Interviewer: The target is 8-oxo-dGTP diphosphatase from Oscillospiraceae.

Target sequence: MHRVFGTKENAEYYDREGVYLIPICGDKVGVVRTSRGYFLVGGGIESGESHTECIERECAEETGYKAYVKGRLCSAETYCLHDTIGYFHPIQTYYVGELLSKVSESAEKDHEFLWVTYDEIKGKMYFEMQDWALELVFEKICTK

Starting binder: MKSLADMTLEELRERALEIAREVYEEALESGEIESLTASVAELYRLGDGNYWAFVTIKESPDESMIAPILLRPN

A model of the two together, with the target as the first chain:
Amino acid sequence: MHRVFGTKENAEYYDREGVYLIPICGDKVGVVRTSRGYFLVGGGIESGESHTECIERECAEETGYKAYVKGRLCSAETYCLHDTIGYFHPIQTYYVGELLSKVSESAEKDHEFLWVTYDEIKGKMYFEMQDWALELVFEKICTK
Amino acid sequence: MKSLADMTLEELRERALEIAREVYEEALESGEIESLTASVAELYRLGDGNYWAFVTIKESPDESMIAPILLRPN
């Protein structure tokens, strides 16, 4: 399952492939609060990394927890205008999983990892794509 | 439909598989996925009586994904 957001302009876009985790604990999902808004755990893939390796690295850096990746849920892409990058085309693959033991302290001092209910986070993600991924988990499947 | 409290583990697994097939039915019909072979990878009970079922979807011979199914009381 894959979705395209935004509208592609006639311009050269900077493509960025990233992978993200939706960690589930009870009725809650893990998110990172920043000054720019809420994000899923994850980031850009580094050279030579698998998707799982990227998620594990980003999770340890952002939360200090060891990630457990259960599997791929969906993917999305958007065409947007970034205040520093310009024409920006992030491509995001979303995985479902959980956080295991804490193995270090978070390295990112201005970011806060939170467990939130879907009702608390609905519509609040920085990326519309990430709102859609959470909606898939907590609304579309649950209504069946 | 039975209450979750009245279901066996096997009935809960079958309910999760039914939901997963319904969720991905349009994707199969449109050809976005080649197949819809589903199995329950994990099932566990929450403190409130709900269950998480994590269903593996084998969407082609070489590709799999996970469907997280929240089973709630009726």
């Amino acid at each position: 399952m894959h979705r395209v957001f935004g509208t592609k302009e006639n311009a050269e876009y900077y493509d960025r492939e990233g992978v993200y985790l939706i960690p589930i604990c009870g009725d809650k999902v893990g998110v990172v609060r920043t000054s720019r808004g809420y994000f899923l755990v994850g980031g850009g893939i580094e050279s030579g990394e698998s998707h799982t390796e990227c998620i594990e690295r980003e999770c340890a850096e952002e939360t200090g927890y060891k990630a457990y990746v259960k599997g791929r849920l969906c993917s999305a892409e958007t065409y947007c205008l970034h205040d520093t990058i310009g024409y920006f085309h992030p491509i995001q693959t979303y995985y479902v999983g959980e956080l295991l033991s804490k193995v270090s302290e978070s390295a990112e001092k201005d970011h806060e990892f939170l467990w939130v209910t879907y009702d608390e986070i609905k519509g609040k993600m920085y990326f519309e794509m990430q709102d859609w991924a959470l909606e898939l988990v907590f609304e579309k499947i649950c209504t069946k | 439909m039975k209450s979750l409290a009245d279901m066996t583990l096997e009935e809960l697994r079958e309910r999760a598989l039914e939901i997963a097939r319904e969720v991905y039915e349009e994707a199969l019909e449109s050809g976005e996925i080649e197949s819809l072979t589903a199995s329950v990878a994990e099932l566990y009970r929450l403190g409130d009586g709900n269950y998480w079922a994590f269903v593996t979807i084998k969407e082609s011979p070489d590709e799999s994904m996970i469907a997280p199914i929240l089973l709630r009381p009726n």

Designer: Every structure and outcome here is computed, and no binding has been measured.

Interviewer: How does the binder substitution W52->I alter the interaction?

Designer: The predicted interaction is diminished, and the starting design stays. W52 rests against target I24 and F138 and hydrogen-bonds to the G26 backbone. Isoleucine is smaller and cannot donate that bond, which may explain why no reliable complex emerges.

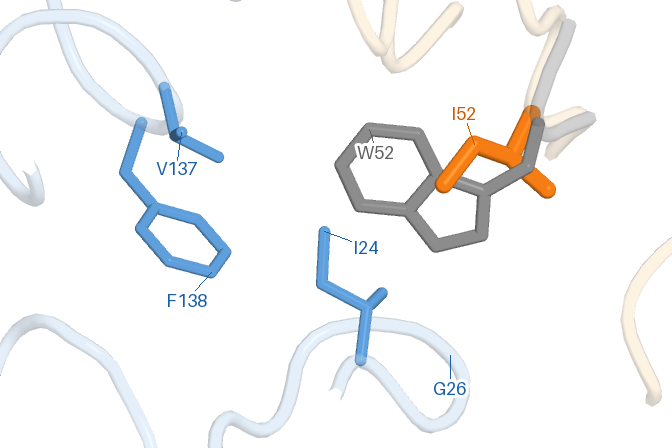
W52->I near target I24, G26 and F138, with the old side chain gray, the new one orange and target residues blue. The close-ups each come from a single predicted structure, whose polar contacts are dashed; some don't hold up in repeat predictions, and the text doesn't count them.

Interviewer: R15->Y: good idea or bad idea?

Designer: Neither, really. Predicted binding holds steady, so it is not kept. The helix arginine only grazes target K144, while tyrosine leans on T143. Binder L70 loses target C142, perhaps offsetting the gains.

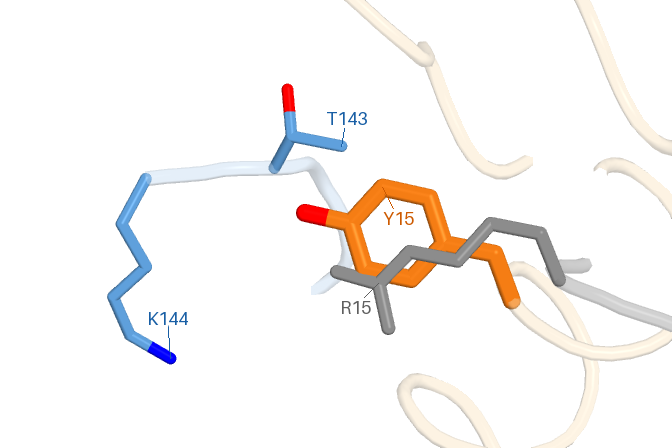
R15->Y near target T143 and K144.

Interviewer: What do E42->P, E59->Q and I69->F do to recognition?

Designer: Predicted recognition suffers badly, with no dependable placement. The glutamates' salt bridges to target K70 and R72 become impossible, and a ring replaces the isoleucine against target I141. Proline also suits strands poorly, but no single cause is isolated.

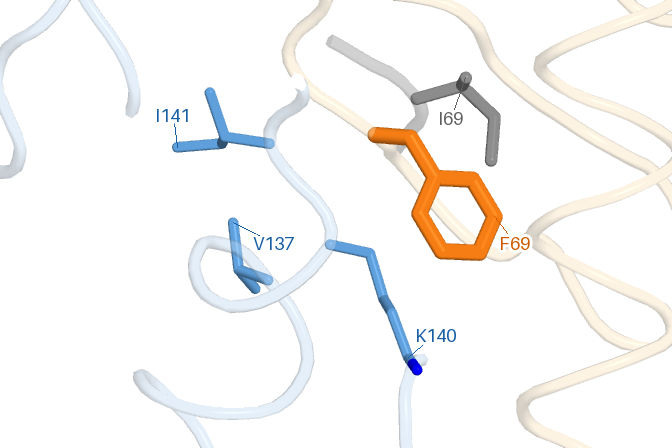
I69->F near target V137, K140 and I141.

Interviewer: Would L12->V, A41->T and I66->V be a step backward?

Designer: No, a predicted step forward, and this candidate becomes the running best. V66 keeps its packing on target G71 and V96 and its backbone bond to target R72, and adds K70. Positions 12 and 41 make no lasting target contact. The shorter valine may let the strands sit closer, though the credit is shared.

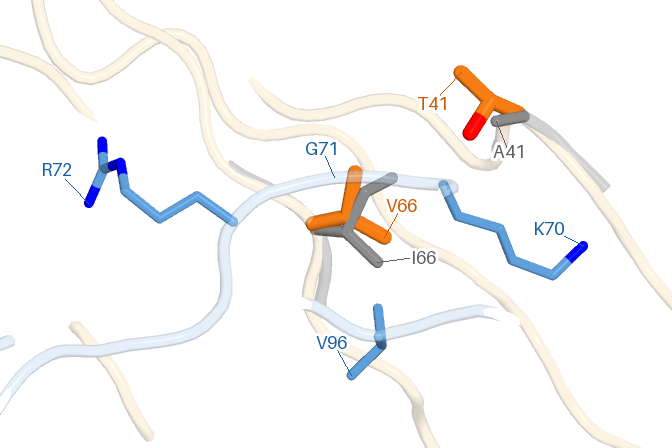
I66->V and A41->T with target K70, G71, R72 and V96.

Interviewer: Is the candidate with V23->F, Y24->F and E42->D going to bind worse?

Designer: No, about equally in the prediction, and it is set aside. F23 extends from target I141 to M1 and K140, and F24 still meets M1. D42 loses the hydrogen bond to target Y68 but keeps the K70 salt bridge, suggesting that charge matters more than length.

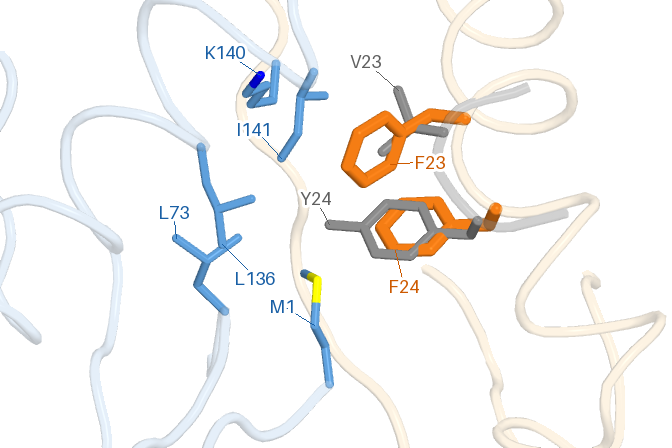
V23->F and Y24->F near target M1, K140 and I141.

Interviewer: How do E42->Q and F54->Q alter the interaction?

Designer: The modelled interaction is greatly diminished, leaving no trustworthy complex. One removes the charge facing target K70. The other puts a polar amide where a ring covers target I24, K70 and V96. Either could be costly.

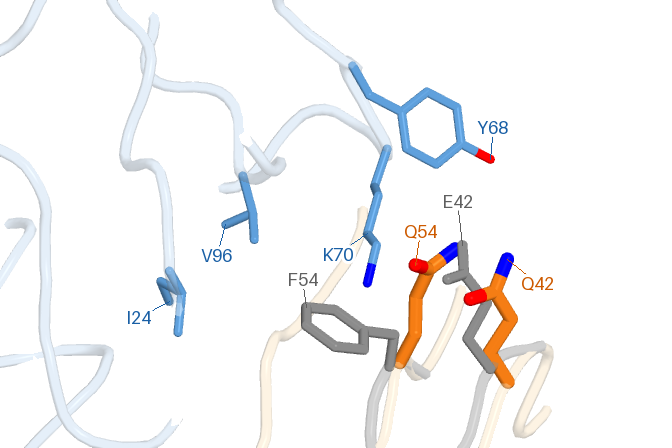
F54->Q and E42->Q near target I24, Y68, K70 and V96.

Interviewer: R15->K, E59->W and P68->V: good idea or bad?

Designer: Bad idea; predicted binding drops steeply, and docking is uncertain. R15 has no stable contact to lose, but E59 pairs with target R72, and P68 nestles among target I24, V96, V137 and I141. Those two are the likelier causes.

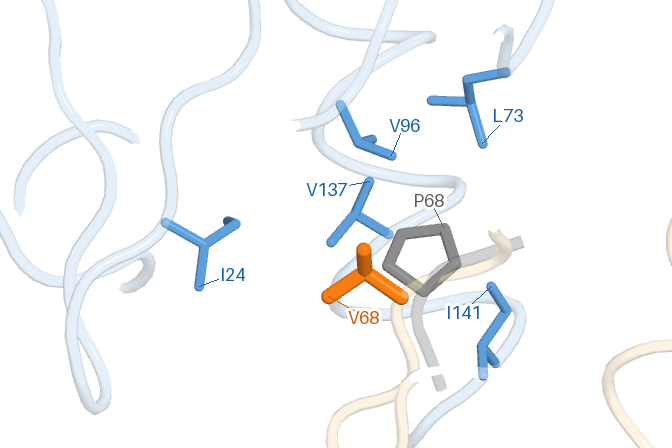
P68->V among target I24, V96, V137 and I141.

Interviewer: Help me understand the effect of R15->N with W52->I.

Designer: Predicted recognition suffers. N15 just brushes target T143. I52 only skims target I24 and G26, giving up tryptophan's hydrogen bond and its packing on V137 and F138. Since W52->I also loses alone, the missing ring is probably responsible.

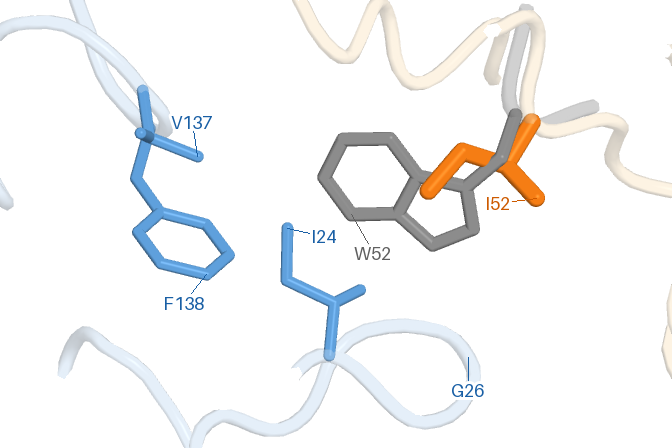
W52->I near target I24, G26, V137 and F138.

Interviewer: Would I19->T, E42->L and L70->E be a step backward?

Designer: Yes, predicted binding worsens sharply, with no convincing arrangement. Binder I19 and L70, which both meet target T143, turn polar, and leucine cannot replace E42's bonds to target Y68 and K70. The effects cannot be separated.

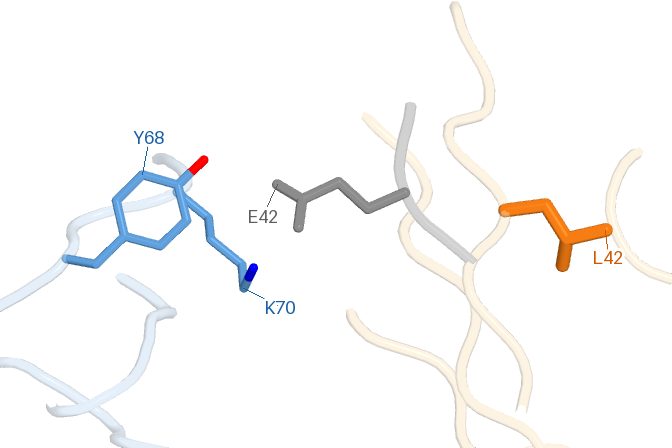
E42->L laid onto the earlier design's pose, near target Y68 and K70.

Interviewer: Is the candidate with M65->N, P68->V and R72->Y going to bind worse?

Designer: Yes, far worse in the prediction, which finds no clear binding mode. M65 lies against target R72 and L73, and the binder's own R72 makes a backbone bond to target T143. P68->V recurs, hinting that proline's compact ring suits its hydrophobic hollow.

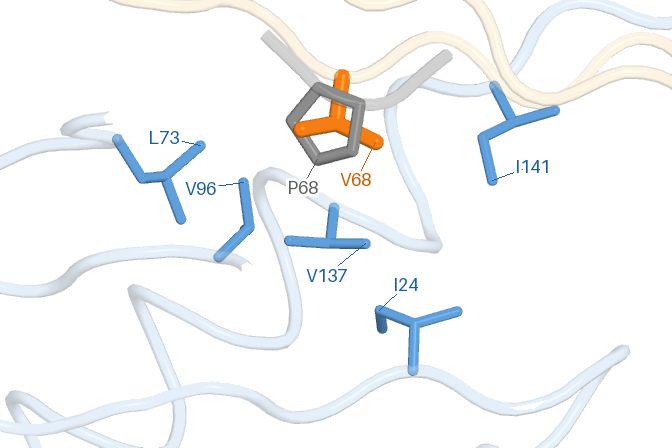
P68->V near target I24, L73, V96, V137 and I141.

Interviewer: How do I19->L, E32->F and R72->N alter the interaction?

Designer: The computed interaction is much diminished. Phenylalanine cannot make the hydrogen bonds from loop residue E32 to the backbone of target M1 and H2. Positions 19 and 72 slip from firm to faint contact with target T143. The hold on both ends of the target chain seems to loosen.

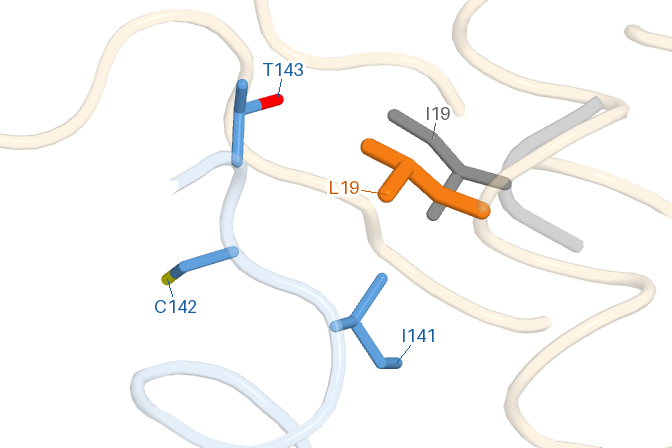
I19->L near target I141, C142 and T143.

Interviewer: V23->W, P68->L and I69->Y: good idea or bad?

Designer: Bad idea; predicted binding falls heavily, and no credible complex forms. All three enlarge side chains around target I141, so crowding is plausible, particularly in P68's hollow.

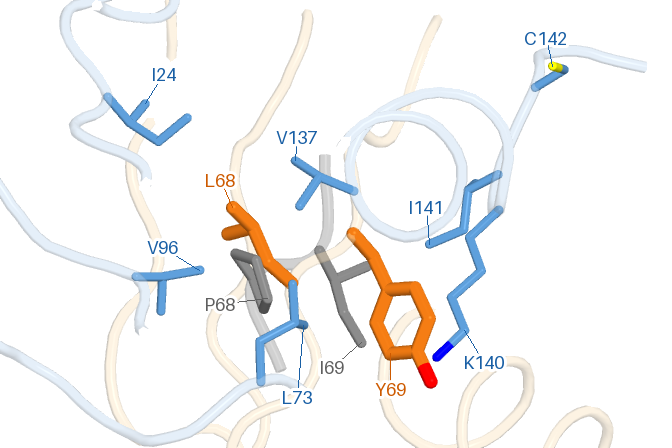
P68->L and I69->Y near target V96, V137 and I141.

Interviewer: What does L46->Y do to recognition?

Designer: Predicted recognition improves, making this the running best. Leucine, on the first strand, touches target G26, while tyrosine covers both G26 and D27. Its longer, polar-tipped ring probably suits that loop, and here the gain belongs to one substitution.

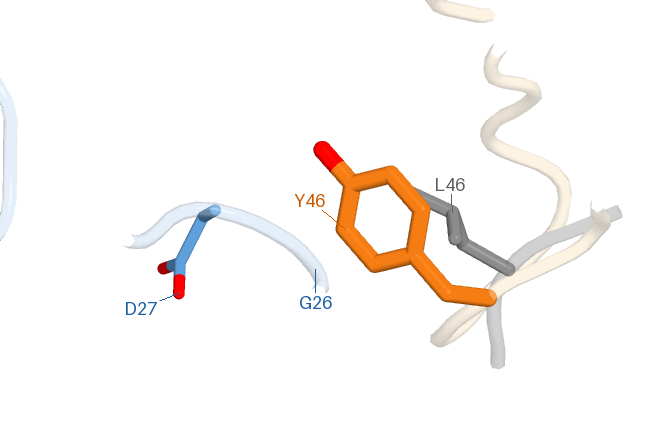
L46->Y beside target G26 and D27.

Interviewer: Would E42->Q, E59->N and V66->A be a step backward?

Designer: Yes, predicted binding worsens greatly. Q42 hydrogen-bonds to target K70 without a salt bridge, N59 lets go of target R72, and A66 keeps its backbone bond but no longer reaches target V96. Charge pairing and packing weaken together.

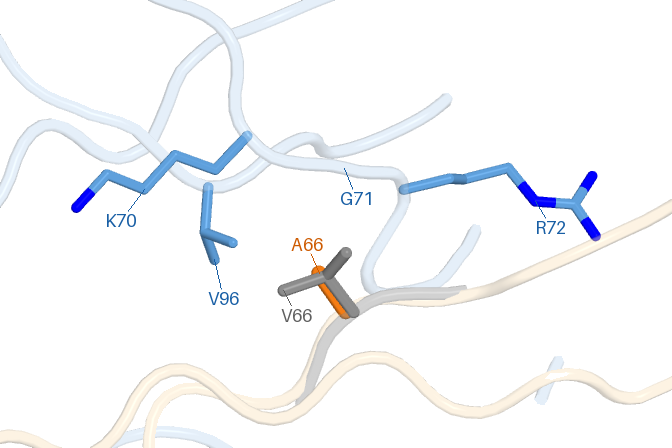
V66->A near target K70, G71, R72 and V96.

Interviewer: Is the candidate with Y44->K and L70->H going to bind worse?

Designer: No, better by prediction, and it becomes the running best. Y44's hydrogen bonds to target K70 and E98 give way to a salt bridge with E98, which may also ease that residue's repulsion of binder E42. H70 keeps leucine's backbone bond to target T143. The contacts point to lysine, though neither substitution appears alone.

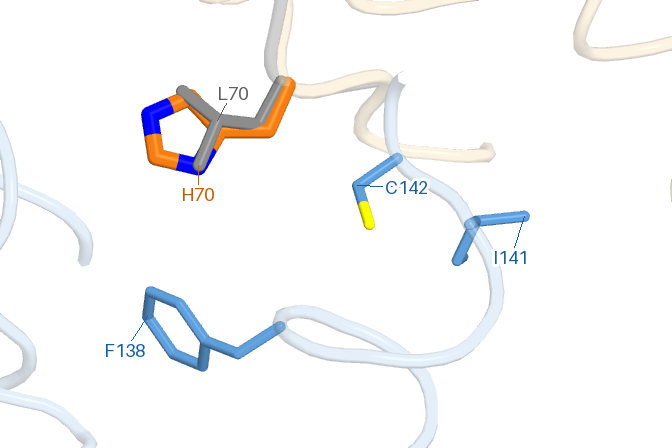
L70->H near target F138, I141 and C142.

Interviewer: How do V23->N, G47->A and H70->L alter the interaction?

Designer: The predicted interaction is strongly diminished. Position 23 trades packing on target I141 for a hydrogen bond to the K140 backbone, and position 47 stays clear of the target. L70 loses the T143 bond, although leucine makes it in earlier designs, so the contacts leave the cause unclear.

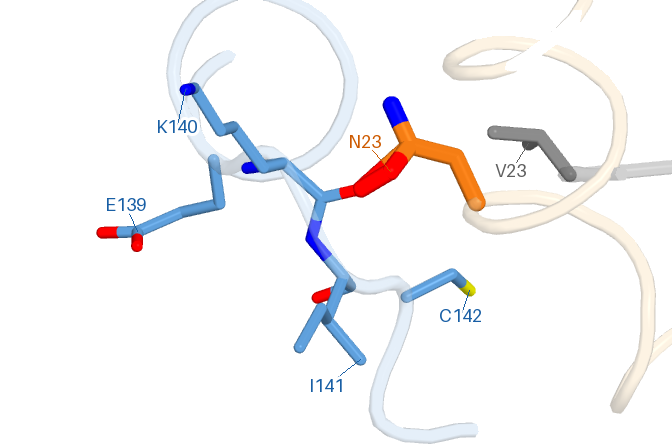
V23->N near target K140 and I141.

Interviewer: I19->V, V23->N and E42->S: good idea or bad?

Designer: Bad idea; predicted binding drops a long way. V19 loses target T143, and N23 again moves from I141 to K140. S42 offers target K70 only a hydrogen bond, so the lost charge is again a suspect.

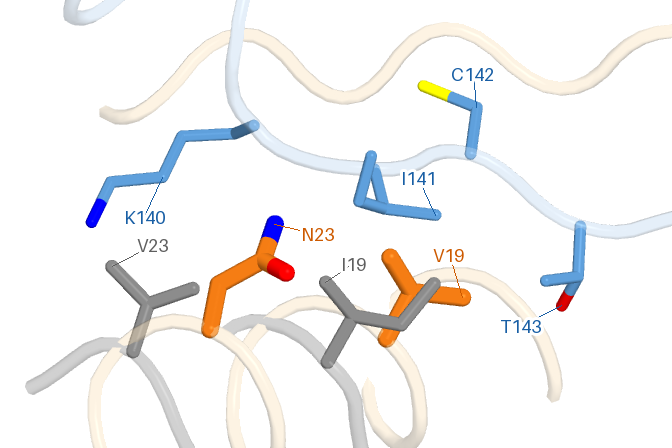
V23->N and I19->V near target K140, I141 and T143.

Interviewer: And the effect of R15->Y, V23->N and T37->E on recognition?

Designer: Predicted recognition improves, giving a new running best. Position 15 goes from no steady contact to packing on target K144, which binder L4 and M7 also engage. N23 leaves target I141 to hydrogen-bond with K140, and position 37 stays off the interface. R15->Y is neutral alone earlier and V23->N appears in two losing candidates, so the gain probably depends on context.

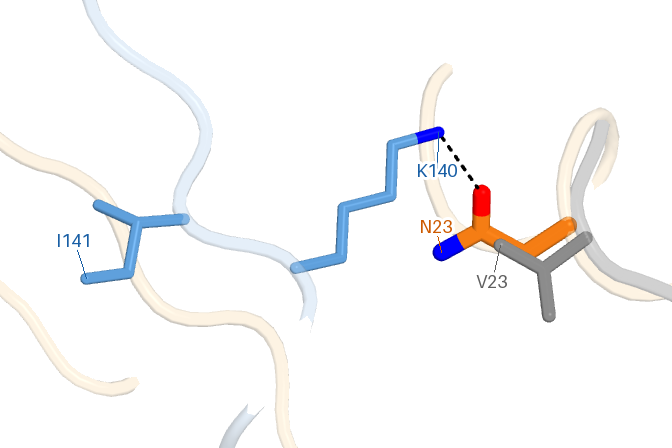
V23->N beside target K140 and I141.

Interviewer: Which design is best overall?

Designer: This last candidate, predicted to bind far better than the start, with a confidently modelled interface. It carries L12->V, R15->Y, V23->N, T37->E, A41->T, Y44->K, L46->Y, I66->V and L70->H.

Its sequence: MKSLADMTLEEVREYALEIARENYEEALESGEIESLEASVTELKRYGDGNYWAFVTIKESPDESMVAPIHLRPN

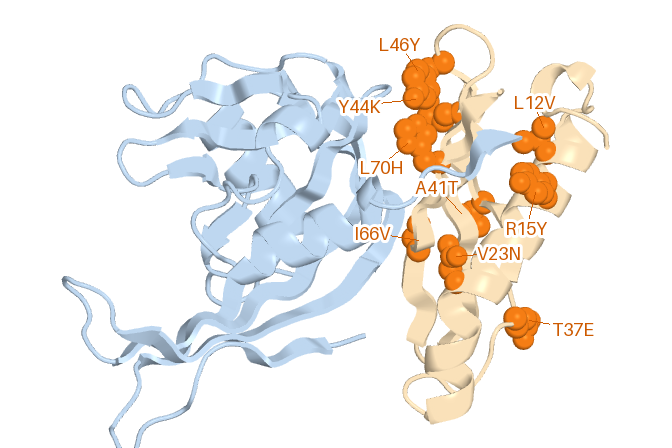
The whole final complex, with the target pale blue, the binder pale orange and side chains that differ from the start as orange spheres.

Interviewer: What does this target want from a binder?

Designer: The predictions favor a strand that pairs with the target's backbone, through binder S64 and V66 at target R72, and binder H70, R72 and N74 along target C142 to K144. Binder Y15 and I19 pack on that same tail, while E32 holds the target's other end.

Over the hydrophobic patch of target I24, V96, V137 and F138, they favor large rings at binder 52 and 54, valine at 66 and proline at 68. Tyrosine at 46 suits the G26 loop. Around these go complementary charges: acids at binder 42 and 59 for target K70 and R72, and lysine at 44 for target E98.

The clearest thing to avoid is replacing W52 with isoleucine. Every candidate that removes the charge at 42 or 59, or replaces P68, also has much weaker predicted binding, though always alongside other substitutions.